Interviewer: The target is a response regulator from Gammaproteobacteria, possibly just one domain of it: MSKLLFIDDDAFILRAYQRMLRGTAYQGFYLQQPEQLWQQAYLDSVQIALVDQQMPRISGTELLLQLQHDYPAIQRVLISGDLQLALSQQATVLTLHASLTKPCSKVALLDCLQRLSGGLIANT

The starting binder is a nanobody, numbered sequentially rather than by an antibody scheme: QVQLVESGGGLVRTGGSLRLSCAASGSIGSRSGWKWYRQAPGLQREWIATIISDDFISYASSVEGRFTGSRENEETVYLYLNNLEPEDTAVYYCEVFDFDTAEAYWGQGTQVTVSS

The predicted pose of the binder on its target:
């Protein structure tokens, strides 16, 4: 079962992701307060993190850069209402495994997750 | 090249308090994240606190309510250790992560010893 972490300061958006995953084989974790990331015991088992770009006090690309440093095995997905702007602002050393535009459709989300989860399982 | 220096450790009795500081001796990017860790002999390093800004601070459950982090400026953070117990005995380390370069820097550690 693939374990996912969604980080977004907007509770309505987190609930929308939760509804999109209903009936799927994915287990979602939802973090509204990004400062609480390091308290989460599930980080040792999360396979994919999906992080919103625009949050107070820390950007999604900054948080993903910290995740790349602390948990390099977690696949990193950036979600933004303006992906072109967000990608132009990221540090060149940040490696993203995927990106998604807000508003994110269920089809776009599941296609992305399937590509990343299939890659994890297929050759090891 | 950035170097971090922790200070403020020492020997205190149970129930005592200390203030640890971590100071950078070089240029840090305009955006940085700071963490405190501790390591007791024979144990793995334990995350204690993350300090990004005055409004972005978090603590491990083992120290929440007793320890308080603060950011003095862009080059210095503090960790206030209150109501210390013998199990808080450890070497305390700080780390800074520069969001512009993705470089991490560690200090040498400062020893905290809590006697009964």
């Amino acid at each position: 079962m693939s374990k996912l972490l969604f980080i977004d300061d907007d509770a309505f958006i987190l609930r929308a992701y939760q509804r999109m995953l209903r009936g799927t084989a994915y287990q979602g974790f939802y973090l509204q307060q990004p400062e609480q990331l390091w308290q989460q015991a599930y980080l040792d088992s999360v396979q994919i993190a999906l992080v919103d770009q625009q949050m107070p006090r820390i950007s999604g690309t900054e948080l993903l850069l910290q995740l790349q440093h602390d948990y390099p095995a977690i696949q990193r997905v950036l979600i933004s209402g303006d992906l072109q702007l967000a990608l132009s602002q990221q540090a060149t050393v940040l490696t993203l495994h995927a990106s998604l535009t807000k508003p994110c459709s269920k089809v776009a989300l599941l296609d992305c997750l399937q590509r990343l989860s299939g890659g994890l399982i297929a050759n090891t | 090249q950035v170097q971090l220096v922790e200070s403020g450790g020492g020997l205190v009795r149970t129930g005592g308090s200390l203030r640890l500081s971590c100071a950078a001796s070089g240029s840090i990017g305009s955006r940085s994240g700071w963490k405190w860790y501790r390591q007791a002999p024979g144990l793995q390093r334990e995350w204690i606190a993350t300090i990004i800004s005055d409004d972005f601070i978090s603590y491990a459950s083992s120290v929440e309510g007793r320890f308080t982090g603060s950011r003095e400026n862009e080059e210095t953070v503090y960790l206030y250790l209150n109501n210390l117990e013998p199990e808080d005995t450890a070497v305390y380390y700080c780390e800074v992560f520069d969001f512009d370069t993705a470089e991490a820097y560690w200090g040498q550690g400062t020893q905290v010893t809590v006697s009964s």

Where do they meet?

Designer: On a mostly helical surface. The target's Pro34, Glu35, Trp38 and Gln39 face the binder's CDR2 and framework Trp47. Its Glu62, Leu65, Gln66, His69 and Val93 face CDR3, while Asp70 and the loop residues Arg57 and Ile58 complete the site. All structures and binding effects here are computed, not measured. Each step edits the best binder so far, called the reference.

Interviewer: Does Phe97Pro favour or disfavour binding?

Designer: It disfavours predicted binding. In CDR3, Phe97 rests against the target's Leu65, Gln66 and His69, whereas proline reaches only His69. The binder's Ile52 picks up target Gln66, but Phe99 and Ala102 lose contacts. Proline probably covers too little surface and may reshape the loop.

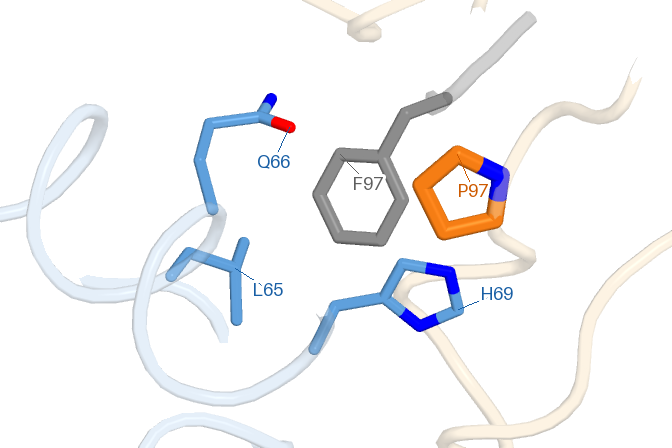
Phe97Pro, with the old side chain gray, the new one orange, and target Leu65, Gln66 and His69 blue. Throughout, dashed lines are the polar contacts of just the one model drawn; only those that persist from model to model count as bonds in the text.

Interviewer: Tighter or looser after Lys35Phe + Thr101Val + Ala102Leu?

Designer: Much looser, by prediction, with no reliable placement on the target. CDR1's Lys35 lies against target Trp38 and forms a salt bridge with Asp70, which phenylalanine cannot do. In CDR3, leucine might crowd Ala102's place beside target Leu65 and Val93, while Thr101 only grazes Val93. The effects cannot be separated.

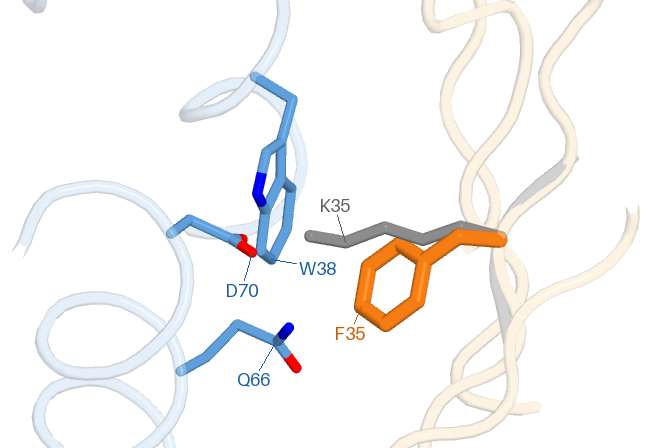
Lys35Phe, laid onto the earlier pose, near target Trp38, Gln66 and Asp70.

Interviewer: What happens to affinity with Arg31Lys + Tyr59Lys?

Designer: Predicted affinity falls sharply. Lysine at CDR1 position 31 keeps the salt bridge to target Glu62 but loses the hydrogen bond to target Arg57's backbone. Position 59 in CDR2 keeps its backbone bond to target Gln39. Such modest changes hardly explain the drop.

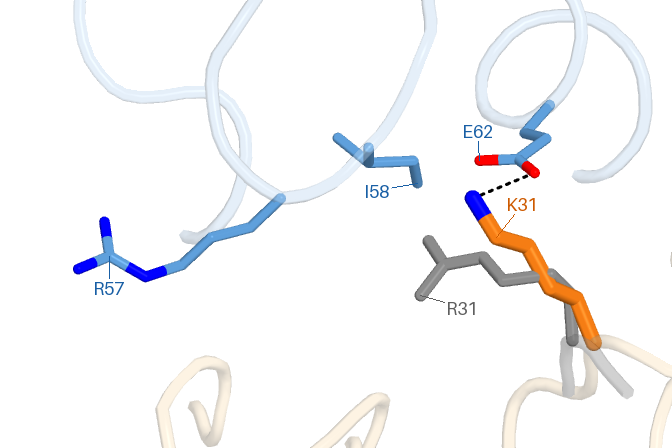
Arg31Lys beside target Arg57, Ile58 and Glu62.

Interviewer: Could Ser53His + Phe56Asn + Phe97Ser cost the binder some grip?

Designer: Yes, the modelled grip loosens greatly, leaving no trustworthy pose. CDR2's Phe56 nestles among target Pro34, Glu35, Trp38, Arg57 and Ile58, while Ser53 merely brushes Arg57. Trading both phenylalanines for small polar residues plausibly removes too much packing.

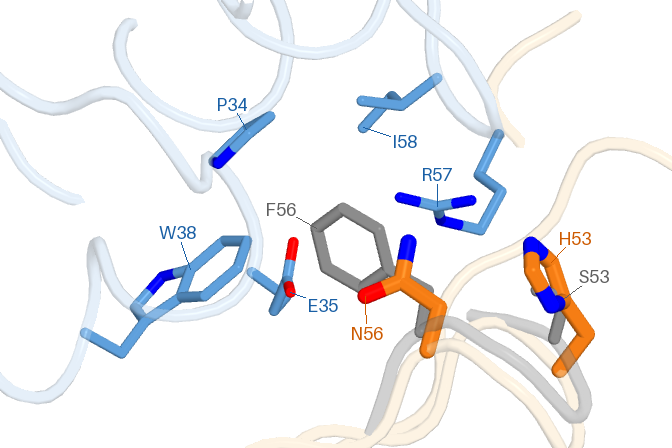
Phe56Asn + Ser53His, laid onto the earlier pose, near target Pro34, Trp38 and Arg57.

Interviewer: How do you rate Asp55Tyr + Ser58Thr + Tyr59Trp?

Designer: It strongly disfavours predicted binding, and the complex becomes uncertain. In the reference, these CDR2 residues hydrogen-bond to target Arg57, Glu35 and Gln39 respectively, each bond involving backbone atoms. Bulkier side chains may disturb that close fit.

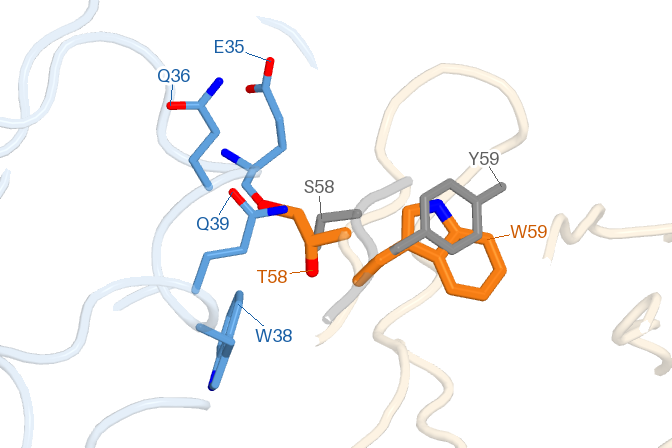
Ser58Thr + Tyr59Trp near target Glu35, Trp38 and Gln39.

Interviewer: Tighter or looser with Arg31Ser + Phe97Leu + Thr101Ile?

Designer: Looser, in the prediction. Serine hydrogen-bonds to target Glu62 but gives up the salt bridge and the bond to target Arg57. Leucine retains Phe97's partners, position 101 stays peripheral, and the binder's Ile52 gains target Ile58. The lost charge or the smaller side chain at 97 could be responsible.

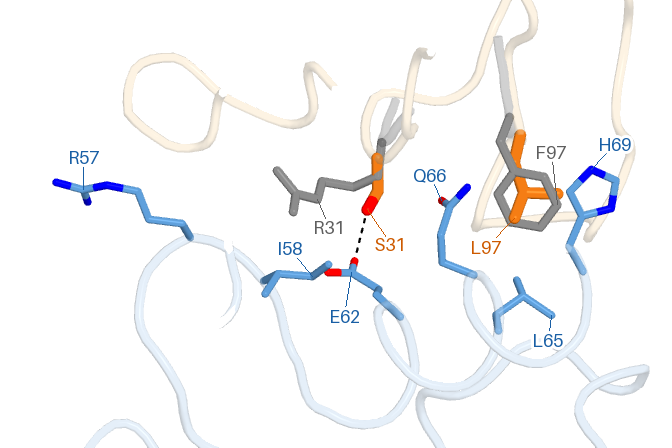
Phe97Leu + Arg31Ser with target Arg57, Glu62, Leu65, Gln66 and His69.

Interviewer: What does Ile52Trp do to affinity?

Designer: Computed affinity falls steeply. Ile52 in CDR2 only skims target Arg57. Tryptophan presses against target Glu35 and Ile58, and the binder's Asp54 gains a salt bridge to Arg57. However, the binder's Arg31 and Asp55 lose their hold on that arginine, so the large ring seems to disrupt an existing fit.

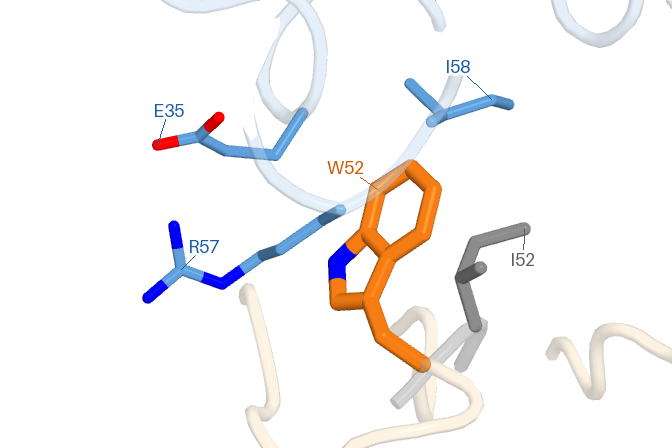
Ile52Trp beside target Glu35, Arg57 and Ile58.

Interviewer: Could Lys35Met + Glu95Thr + Thr101Trp weaken the grip?

Designer: Yes, the predicted grip loosens severely, with no dependable binding arrangement. Methionine cannot pair with target Asp70. Threonine removes CDR3's Glu95, which sits near that same negative charge but also hydrogen-bonds to target His69. Tryptophan adds bulk at the edge. Any of these could contribute.

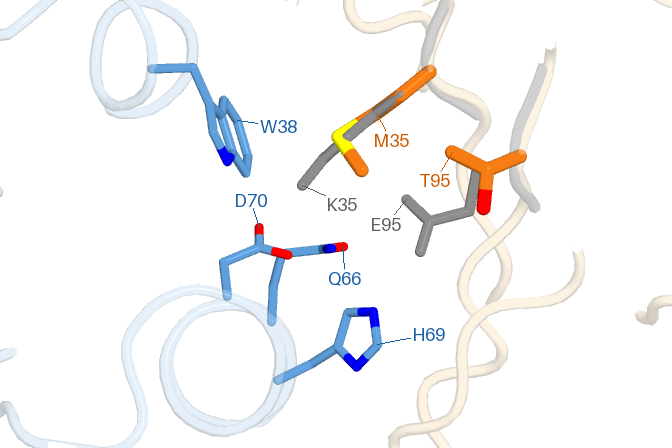
Lys35Met + Glu95Thr, laid onto the earlier pose, near target Trp38, His69 and Asp70.

Interviewer: Is Phe56Met + Phe97His favourable or unfavourable?

Designer: Very unfavourable for predicted binding, and the binder's position is unresolved. Methionine is hydrophobic but flexible, and histidine is aromatic but smaller and more polar. At least one apparently cannot replace phenylalanine's broad, nonpolar face.

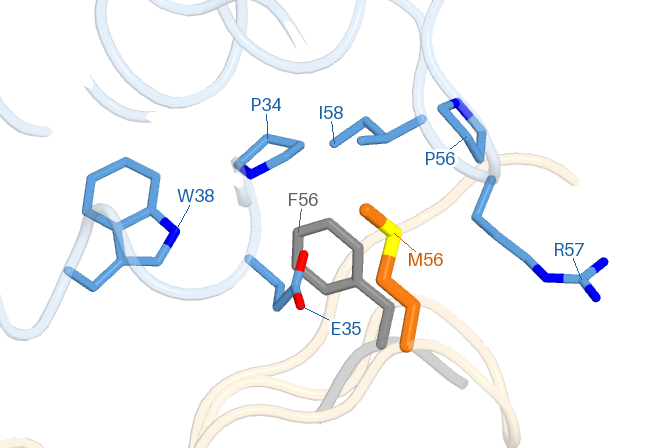
Phe56Met among target Pro34, Glu35, Trp38, Arg57 and Ile58.

Interviewer: Tighter or looser after Lys35Phe + Asp55Glu?

Designer: Far looser, as modelled, without a credible pose. Glutamate keeps Asp55's charge beside target Arg57 but is longer, and the lysine's bridge to target Asp70 is again removed. Every variant lacking Lys35 fares badly, which suggests its charge matters, though it is never edited alone.

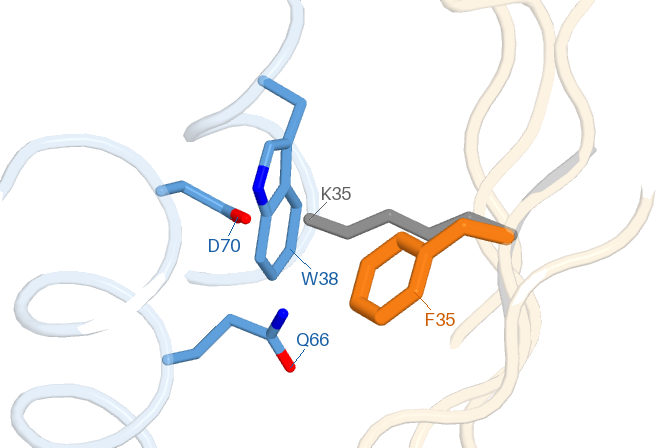
Lys35Phe, laid onto the earlier pose, beside target Trp38, Gln66 and Asp70.

Interviewer: What happens to affinity when Phe97Trp is introduced?

Designer: Expected affinity plunges, and no convincing complex emerges. As a lone edit, this shows that aromatic character is not enough. The patch formed by target Leu65, Gln66 and His69 seems to suit phenylalanine's size and shape.

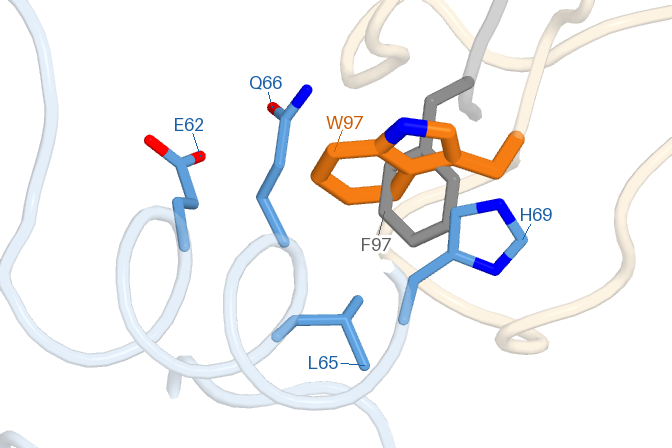
Phe97Trp near target Glu62, Leu65, Gln66 and His69.

Interviewer: Could Phe56His + Glu95Leu cost some grip?

Designer: Yes, the computed grip loosens drastically, leaving the pose in doubt. Histidine makes the ring beside target Pro34 and Ile58 more polar, and leucine cannot hydrogen-bond to target His69. Any relief from repulsion near target Asp70 appears insufficient.

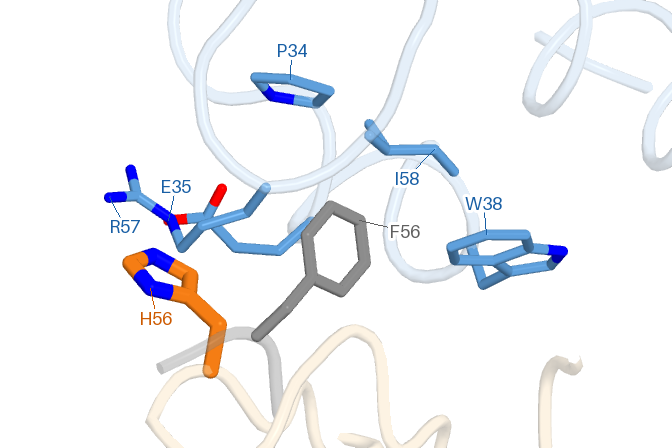
Phe56His, laid onto the earlier pose, near target Pro34, Trp38 and Ile58.

Interviewer: Does Asp98Leu favour or disfavour binding?

Designer: It favours predicted binding and becomes the reference. Neither residue at this CDR3 position steadily touches the target, and the binder's Arg31 even loses its bond to target Arg57, so contacts don't explain the gain. Removing negative charge near an acidic surface might help.

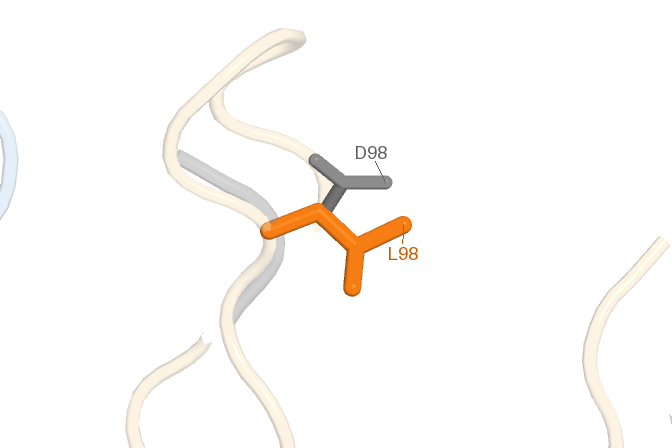
Asp98Leu, with no target residue close enough to draw.

Interviewer: Tighter or looser with Gly33Arg + Thr50Met?

Designer: Tighter, by prediction, and both edits join Asp98Leu in the reference. CDR1's Gly33 has no lasting contact, but arginine lies along target Gln66, hydrogen-bonds to it and forms a salt bridge with Asp70. Methionine in CDR2 maintains threonine's contact with target Trp38. The binder's Arg31 regains its backbone partner, while Phe56 leaves Trp38. The arginine's polar network is an attractive explanation, but it is not isolated.

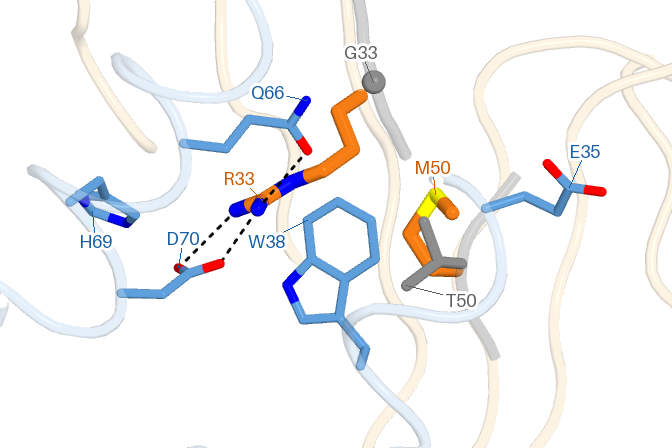
Gly33Arg + Thr50Met with target Trp38, Gln66 and Asp70.

Interviewer: What happens to affinity with Phe56Tyr?

Designer: Predicted affinity holds about steady, so the reference keeps phenylalanine. Tyrosine still meets target Glu35, Arg57 and Ile58 but loses Pro34, and the binder's Ser58 slips away from target Gln39. The shared six-membered ring probably preserves most of the fit.

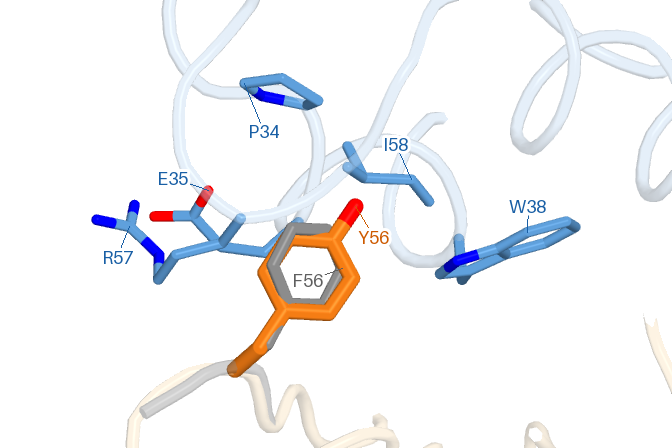
Phe56Tyr among target Pro34, Glu35, Arg57 and Ile58.

Interviewer: Could Phe56His + Glu95Asp loosen the grip?

Designer: Yes, greatly, in the prediction, with no settled pose. Aspartate keeps the negative charge near target Asp70 yet may be too short to reach His69. Histidine at 56 is again suspect, but both variants carrying it also alter Glu95.

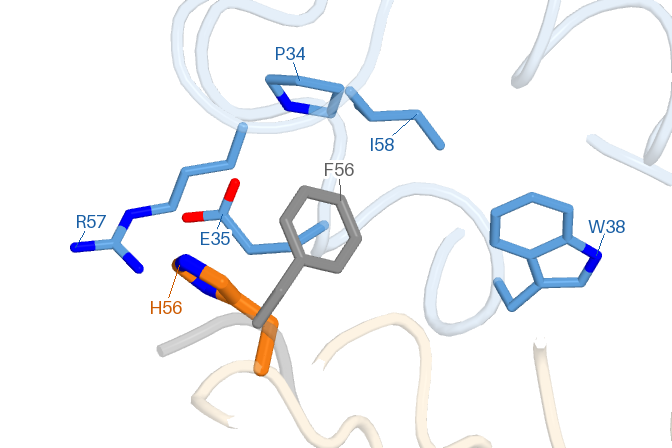
Phe56His near target Pro34, Glu35, Arg57 and Ile58.

Interviewer: How does Gly29Ser + Trp34Phe + Ile57Arg bear on binding?

Designer: It favours predicted binding, and all three edits are kept. Neither CDR1 position steadily contacts the target before or after, and the binder's position 57 in CDR2 still only grazes target Glu35. The binder's Met50 newly touches that glutamate. Subtle loop adjustments or added positive charge might help, but the contacts explain little.

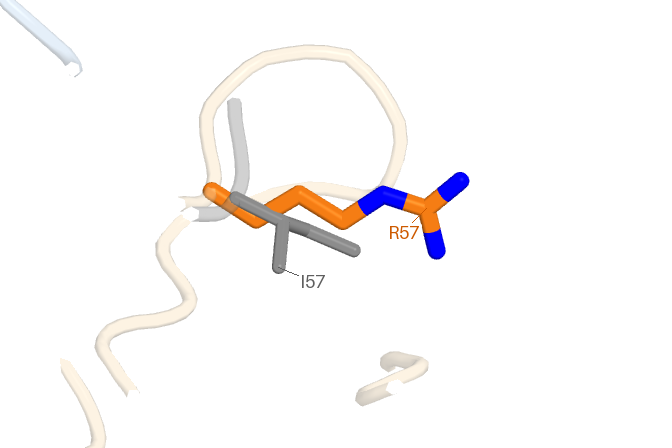
Ile57Arg, with no target residue near enough to draw.

Interviewer: Which design is best overall?

Designer: That one, carrying Gly29Ser + Gly33Arg + Trp34Phe + Thr50Met + Ile57Arg + Asp98Leu. It has a confidently modelled interface and far better predicted binding than the start: QVQLVESGGGLVRTGGSLRLSCAASGSISSRSRFKWYRQAPGLQREWIAMIISDDFRSYASSVEGRFTGSRENEETVYLYLNNLEPEDTAVYYCEVFLFDTAEAYWGQGTQVTVSS

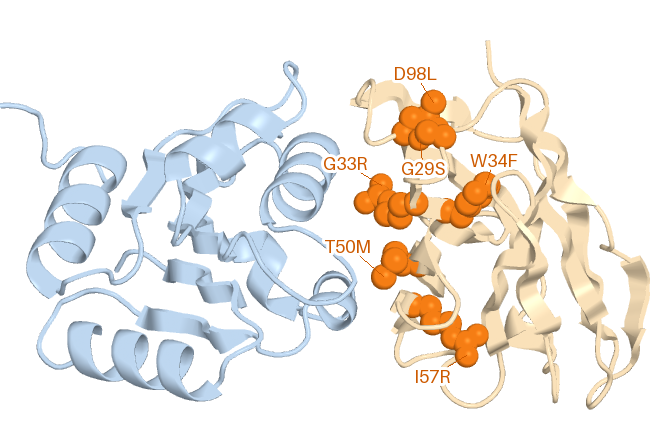
The final complex, target pale blue and binder pale orange, with side chains that differ from the start as orange spheres.

Interviewer: What does this target want from a binder?

Designer: The predictions favour positive charge facing its acidic residues: the binder's Arg31 at target Glu62, and Arg33 and Lys35 at target Asp70. They favour phenylalanine at 97 against target Leu65, Gln66 and His69, and phenylalanine or tyrosine at 56 beside target Glu35 and Ile58. The best design also covers target Trp38 with Trp47 and Met50, retains Glu95's bond to target His69, and preserves the backbone-mediated bonds of Asp55, Ser58 and Tyr59.

The predictions argue against tryptophan at 52 or 97 and proline at 97. Less certainly, since those edits come in groups, they discourage neutralising Lys35, replacing Arg31 or Glu95, and putting small polar residues at 56. Every step that improves predicted binding leaves the main anchors in place and edits positions around them.